A binder for the largely helical site on 4a-hydroxytetrahydrobiopterin dehydratase faced a problem of mixed chemistry. Aliphatic side chains, which favor burial, lay among carboxylates, amides and lysines, which are costly to remove from water unless they find polar partners. Replacements in a 114-residue nanobody were chosen by a script, and each mutant was built on the best design so far. All structures and binding effects described here were computed rather than measured.

Target sequence: MQWNELNNTITKTFEFNSYLDGIDFVNEVANLAEQENHHPDIEIVYCKVTISLTTHDVGGLTDKDYKLAKLIDDLNI

Starting nanobody, numbered sequentially along the chain: DVQLQESGGGLVQAGGSLRLSCAASGSISDLLAMGWWRQAPGKEREFVARIVAGEVIRLADSVKGRFTISIDSAENTLALQMNRLKPEDTAVYYCFAFDFDKYWGQGTQVTVSS

This is the structural model for those sequences.
């Protein structure tokens, strides 16, 4: 599944076999975000985790958004 | 460019233990994640364990409670301690790591006899 780009935001939903697997993924994403000093919006609905990225300071997408998106994809290989 | 080399594989009886090591050519602290995947004959490569940011550990359900992943800073290596091994753990175990590029080791064979 690819990142969907709409309204200066890229978004992707990840599905997991259990709620706690989704939470583990969220913790991994959170730690990557802290290291990169760039933080996504994260929505958890049962076993689905939706990650949304944008750069608020500029009101659009930057290399930081795409960089973090790639790192997140590399977690789910 | 990071080079990864696994060691510690071998033949062990069911219920036994093995410790795998993965040596990295560069500093492990420069990597965002490190971990282990495995591939049994005729199967796709499957996730085993991962450490993200040197702190967040994730294990596959099939190995939880039996395997432990850790980093040995003194040796600049990633380790996988495998306890209570089962025949279904038989596979080639690959060390992997990433920053923006992905790096894979050559693999080490683990064979668990019944």
């Amino acid at each position: 599944m690819q990142w969907n780009e709409l309204n200066n935001t890229i978004t992707k939903t990840f599905e997991f076999n259990s709620y706690l697997d989704g939470i583990d993924f969220v913790n991994e994403v959170a730690n990557l975000a802290e290291q990169e000093n760039h933080h996504p919006d994260i929505e958890i609905v049962y076993c689905k985790v939706t990650i949304s990225l944008t750069t608020h300071d500029v009101g659009g997408l930057t290399d930081k958004d795409y960089k973090l998106a790639k790192l997140i994809d590399d977690l789910n290989i | 460019d990071v080079q990864l080399q696994e060691s510690g594989g071998g033949l062990v009886q069911a219920g036994g233990s093995l410790r795998l090591s993965c040596a990295a050519s560069g500093s492990i602290s420069d990597l965002l994640a490190m971990g282990w995947w495995r591939q049994a004959p005729g199967k796709e490569r499957e996730f085993v364990a991962r450490i993200v940011a040197g702190e967040v550990i994730r294990l596959a359900d099939s190995v939880k409670g039996r395997f432990t992943i850790s980093i040995d800073s003194a040796e600049n290596t990633l380790a996988l301690q495998m306890n209570r091994l089962k025949p279904e753990d038989t596979a080639v175990y690959y060390c992997f790591a990433f920053d923006f590029d992905k790096y894979w080791g050559q693999g080490t064979q683990v064979t668990v006899s019944s």

## L31M

Weaker binding was computed for L31M, in CDR1. Neither this mutant nor the starting design could be placed reliably on the target, so no contact explained the decline. Binder Leu31 was retained.

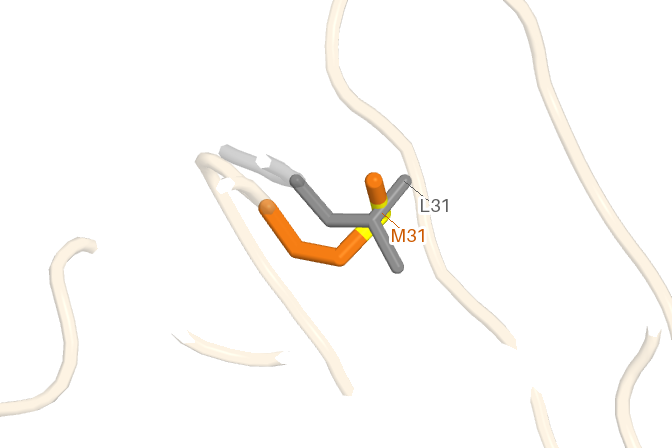
L31M, with no target residue near enough to draw; close-ups show old side chains in gray, new ones in orange and target residues in blue. Throughout, dashed lines are the polar contacts of just the one model drawn; some don't hold up in repeat predictions, and the text doesn't count them.

## D99G

In silico, D99G left affinity about the same. Removing this CDR3 carboxylate produced no credible binding geometry, and the starting design was kept.

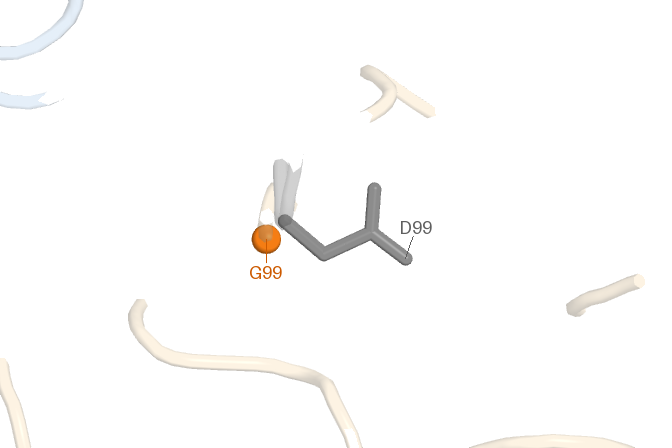
D99G, with no target residue near enough to draw.

## G54L+F98S

The paired replacement G54L+F98S improved predicted binding and was carried forward. A defined complex emerged, in which binder Ser98 in CDR3 hydrogen-bonded to target Lys70 and Asp74, while Leu54 in CDR2 found no consistent partner. A hydroxyl can both accept and donate hydrogen bonds, which plausibly suited this charged pair, although neither replacement was tested alone.

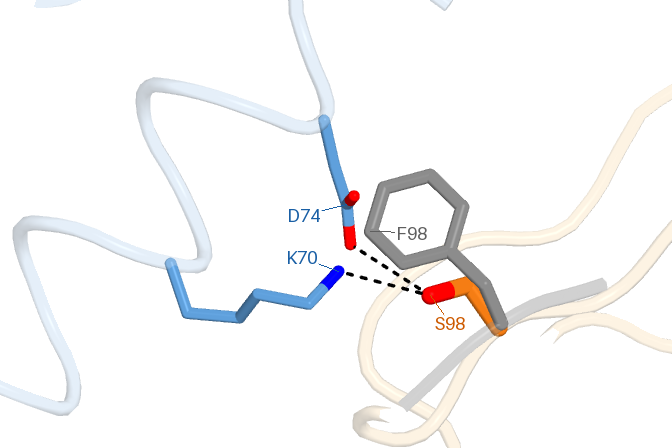
F98S beside target Lys70 and Asp74, with the old binder laid onto the new pose.

## R50L

Relative to the best design so far, R50L was predicted to bind far worse and was discarded. Binder Arg50 in CDR2 had formed a salt bridge with target Glu28, hydrogen-bonded to the backbone of target Leu75, and rested against that residue and Ile77. With leucine, the complex was no longer well defined, perhaps because a short, branched side chain could not span this surface.

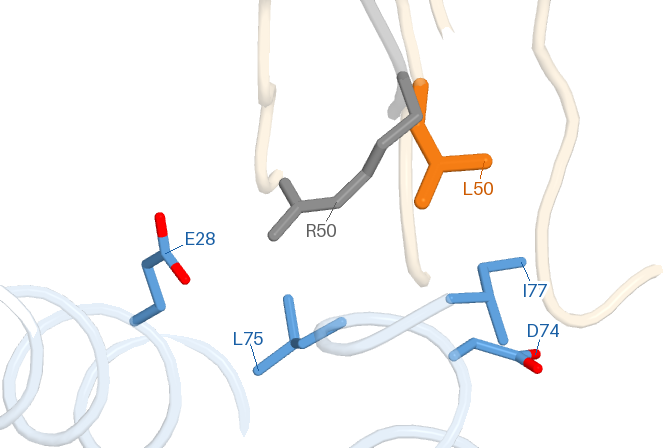
R50L beside target Glu28, Asp74, Leu75 and Ile77.

## A33I

Mutant A33I had higher predicted affinity and was adopted. Binder Ala33 in CDR1 had touched only target Asp74, whereas isoleucine also reached target Leu32, Leu71 and Leu75, suggesting better burial of this hydrophobic patch. The nanobody shifted as well. Its Leu32 exchanged target Lys70 for Gln35, its Val52 left target Leu71 and Asp74 for Glu28, and its Ala53 met target Asn31.

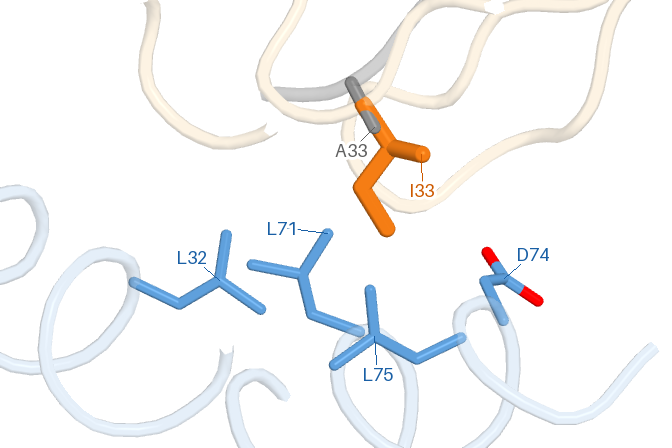
A33I among target Leu32, Leu71, Asp74 and Leu75, with the old binder laid onto the new pose.

## S98P

The computed effect of S98P was weaker binding, so serine stayed. Proline still lay against target Asp74 but could not hydrogen-bond to it. Salt bridges from binder Asp101 to target Lys70 and from binder Lys102 to target Asp74 also disappeared, possibly because the ring constrained the CDR3 backbone.

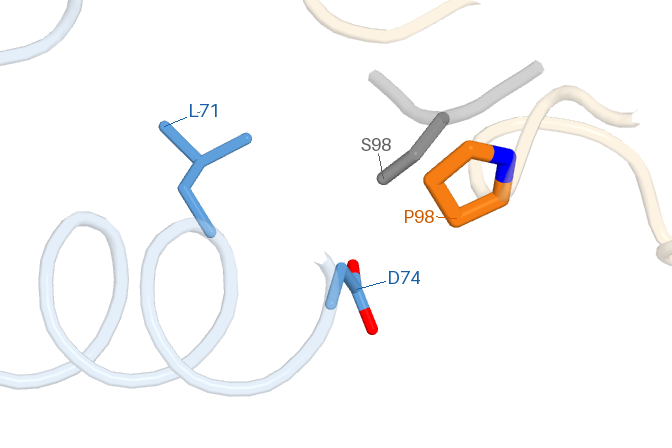
S98P beside target Leu71 and Asp74.

## L32F+S98R

In silico, L32F+S98R lowered affinity sharply and was rejected. Binder Phe32 kept the leucine's contacts with target Gln35 and Leu71 and added Glu36, while binder Arg98 touched target Leu71 and formed a salt bridge with Asp74 in place of the serine's hydrogen bond. However, binder Ile33 lost target Asp74, binder Phe96 ceded target Ile77 to framework Phe47, and binder Phe100 lost its backbone hydrogen bond to target Lys70. The added bulk at either position may have displaced these neighbors.

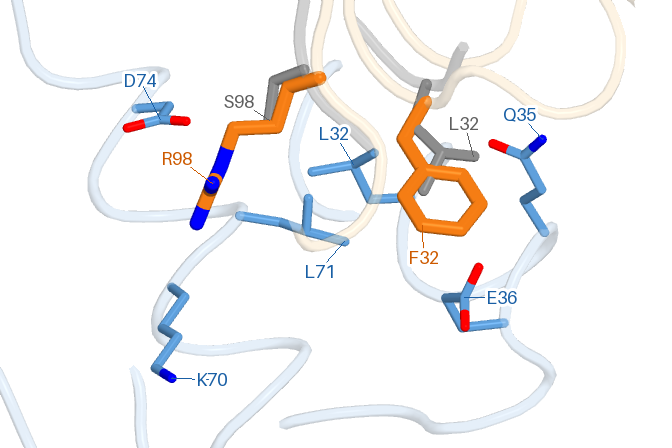
L32F+S98R near target Leu32, Gln35, Glu36, Lys70, Leu71 and Asp74.

## S98G

The replacement S98G brought a large decline in predicted binding and was not kept. Glycine lost the serine's hydrogen bond and close contact with target Asp74 and only grazed target Leu71. Together with the proline result, this pointed to a role for the hydroxyl, although greater loop flexibility may have contributed.

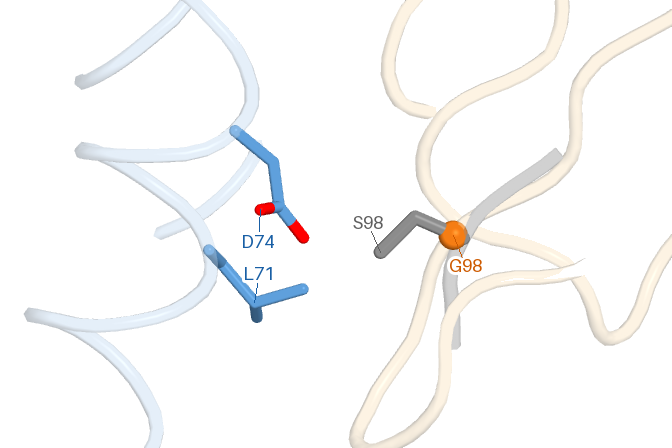
S98G beside target Leu71 and Asp74.

## K102S

Compared with the best design so far, K102S was expected to bind better and was carried forward. Binder Lys102 in CDR3 had formed a salt bridge with target Asp74, whereas serine hydrogen-bonded to both Asp74 and target Lys70. That lysine lost its bonds to binder Asp101 and the Phe100 backbone. A neutral hydroxyl may have suited the adjacent opposite charges better than a cation, which attracts one but repels the other.

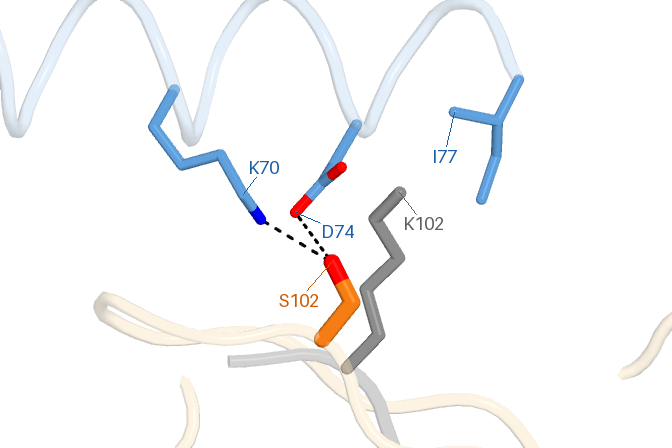
K102S beside target Lys70, Asp74 and Ile77.

## V56T

Mutant V56T had lower modelled affinity and was set aside. Binder Val56 in CDR2 had sat against target Asn31, but threonine only brushed target Asn27, Glu28 and Asn31. Exchanging a methyl for a hydroxyl probably loosened packing without earning a hydrogen bond, even though binder Glu55 now reached target Asn31.

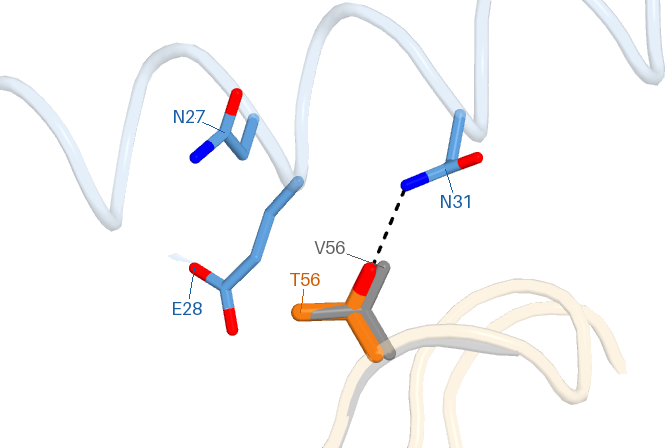
V56T near target Asn27, Glu28 and Asn31.

## I33F

Much weaker binding was computed for I33F, and isoleucine was retained. Phenylalanine stayed in contact with target Asp74 and Leu75 but lost target Leu32 and Leu71. Binder Ser98 also sat less closely against target Asp74, while binder Phe100 gained target Glu36. The flat ring apparently fitted the leucine patch less well than a branched aliphatic chain.

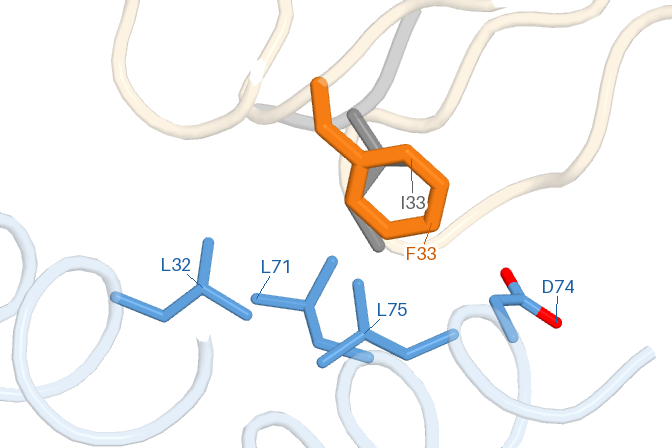
I33F among target Leu32, Leu71, Asp74 and Leu75.

## V52E

In silico, V52E greatly reduced affinity and was discarded. Binder Val52 had nestled against target Glu28, Leu32 and Leu75. Glutamate lost the last of these and brought its negative charge close to the first. Repulsion and the cost of desolvating a carboxylate likely outweighed new hydrogen bonds to target Asn31 from binder Glu52 and the Ala53 backbone.

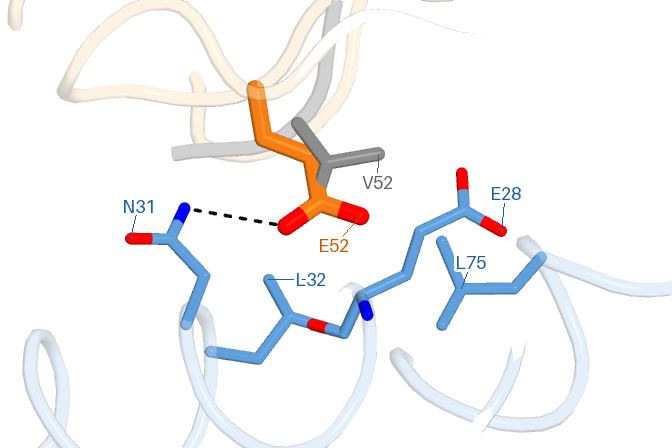
V52E beside target Glu28, Asn31, Leu32 and Leu75.

## R50F

The replacement R50F left predicted binding essentially unchanged, so arginine remained. Phenylalanine gave up the salt bridge and backbone hydrogen bond but lay across target Glu28, Leu75 and Ile77. Among other rearrangements, binder Arg58 took over the bond to the target Leu75 backbone, and binder Ser98 gained one to target Lys70. Charge at position 50 thus appeared dispensable if the side chain covered enough surface, as leucine presumably had not.

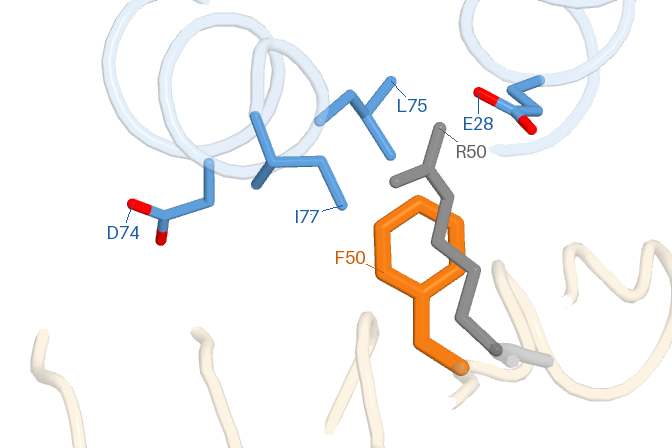
R50F beside target Glu28, Asp74, Leu75 and Ile77.

## F100W

Relative to the best design so far, F100W was predicted to bind better and was adopted. Binder Phe100 in CDR3 had contacted target Lys67, and the larger indole extended to target Asp63 as well. Target Lys70 gained hydrogen bonds with binder Ser98 and the backbones of binder Asp99 and Asp101, suggesting that tryptophan helped settle the loop around this lysine.

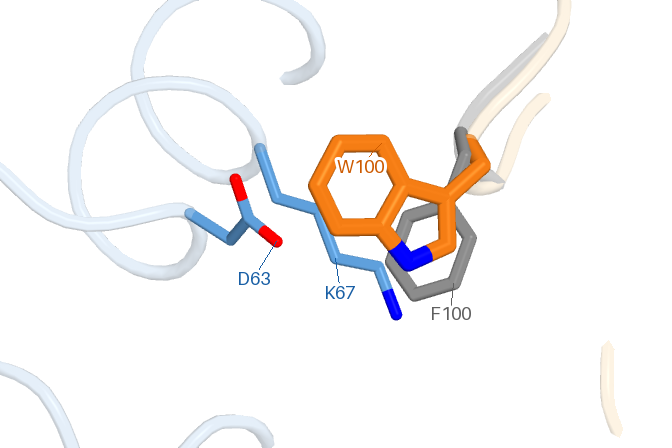
F100W beside target Asp63 and Lys67.

## L32R+S98Q

Mutant L32R+S98Q had far lower predicted affinity and was rejected. Binder Leu32 had touched target Gln35, Glu36 and Leu71, and binder Ser98 had bridged target Lys70 and Asp74. No reliable complex was obtained with the two longer side chains, so the loss could not be traced to a particular contact or replacement.

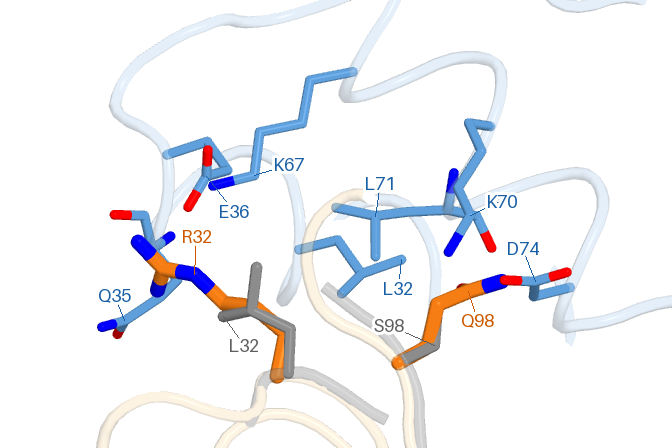
L32R+S98Q laid onto the earlier design's pose, near target Leu32, Gln35, Glu36, Lys67, Lys70, Leu71 and Asp74.

## V52I

For V52I, the computed binding was weaker, and valine was kept. Isoleucine met the same target residues, Glu28, Leu32 and Leu75, while binder Ala53 moved from target Asn31 to Gln35. The contacts offered little explanation, although the extra carbon may have nudged CDR2 out of a close fit.

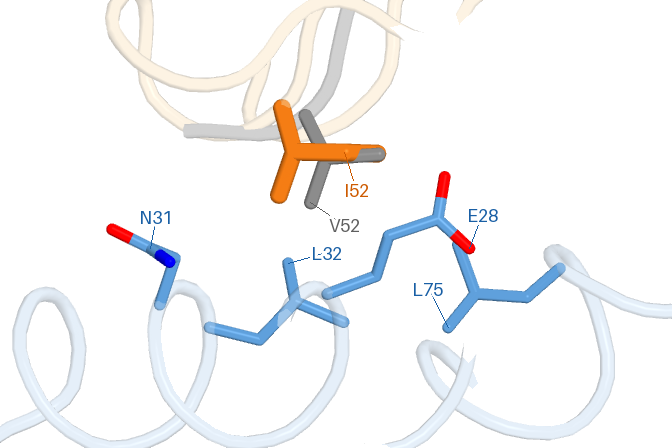
V52I beside target Glu28, Asn31, Leu32 and Leu75.

## L32M+S98W

In silico, L32M+S98W lowered affinity severely and was not carried forward. The nanobody could no longer be positioned with confidence. An indole may have been too large for the space beside target Lys70 and Asp74 where serine had bonded, but a contribution from the methionine could not be excluded.

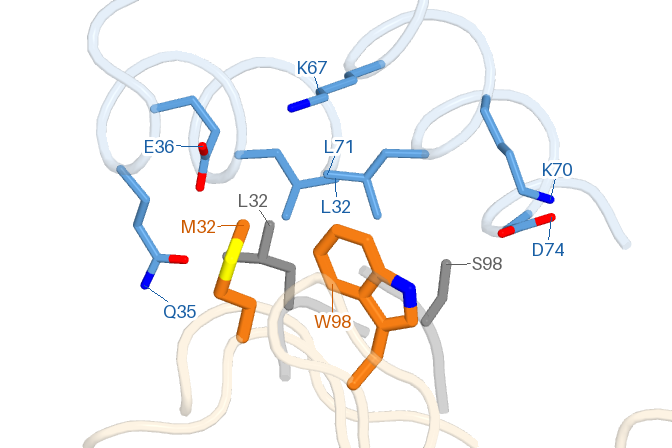
L32M+S98W with target Leu32, Gln35, Glu36, Lys67, Lys70, Leu71 and Asp74.

## F96V+W100Y

The combination F96V+W100Y, both in CDR3, led to a decline in predicted binding and was dropped. Binder Phe96 had leaned on target Asp74 and Ile77, whereas valine made no lasting contact. Binder Tyr100 kept target Lys67 but lost Asp63, and the hydrogen bonds to target Lys70 gained with tryptophan disappeared. Reduced reach at either position could have been responsible.

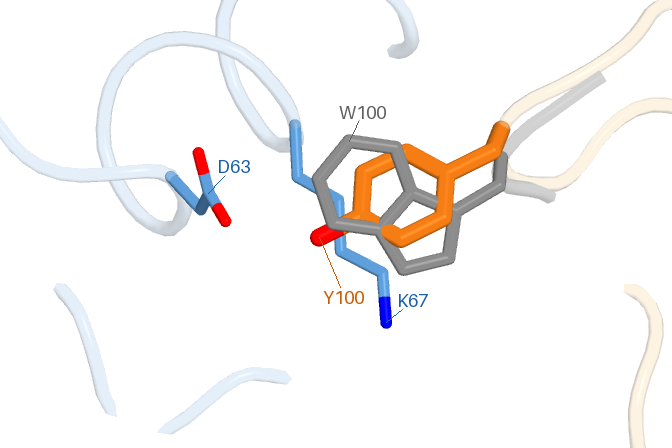
W100Y beside target Asp63 and Lys67.

## V56Y

Against the best design so far, V56Y was expected to bind about equally well, so valine stayed. Tyrosine preserved the contact with target Asn31, extended to Asn27 and Glu28, and hydrogen-bonded to target Asp24. Binder Arg58 also bonded to the backbone of target Asp21, but binder Asp61 approached that same acidic residue, and repulsion may have offset the gains.

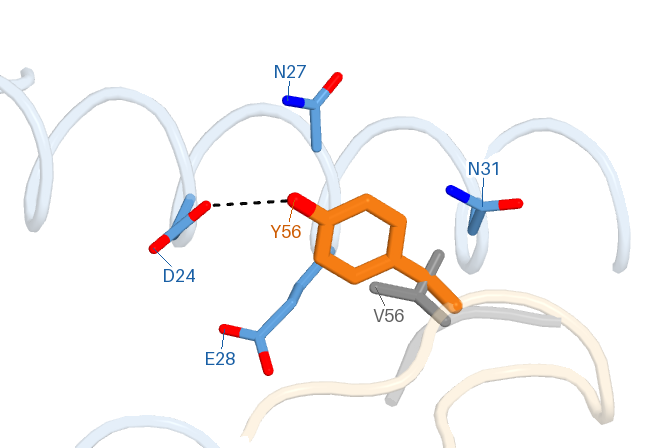
V56Y near target Asp24, Asn27, Glu28 and Asn31.

## The resulting interface

The best design overall carried A33I+G54L+F98S+F100W+K102S. It had a confidently modelled interface and was predicted to bind far better than the starting nanobody.

Final sequence: DVQLQESGGGLVQAGGSLRLSCAASGSISDLLIMGWWRQAPGKEREFVARIVALEVIRLADSVKGRFTISIDSAENTLALQMNRLKPEDTAVYYCFASDWDSYWGQGTQVTVSS

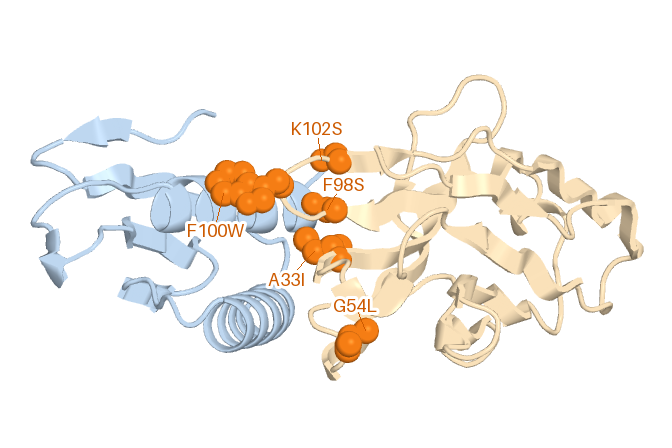
The final complex, with the target in pale blue, the binder in pale orange and side chains that differ from the start as orange spheres.

The predictions favored closely fitted aliphatic side chains over the target's leucine patch, with isoleucine at binder position 33 and valine at 52. Beside target Lys70 and Asp74, they favored small hydroxyl side chains at binder positions 98 and 102, supported by CDR3 backbone hydrogen bonds and a tryptophan at 100 reaching target Asp63 and Lys67. Binder Arg50 and Arg58 complemented the acidic stretch from target Asp21 to Glu28, although phenylalanine served about as well at 50. Binder Trp37, Phe96 and Trp104 surrounded target Ile77, and binder position 56 accepted valine or tyrosine.

The predictions disfavored phenylalanine at binder position 33, an acidic or larger side chain at 52, leucine at 50, threonine at 56, and glycine or proline at 98. Large residues at 98 and smaller ones at 96 and 100 also fared poorly, though only paired replacements tested them. Overall, the modelled site rewarded matching size and shape more consistently than added bulk or additional salt bridges.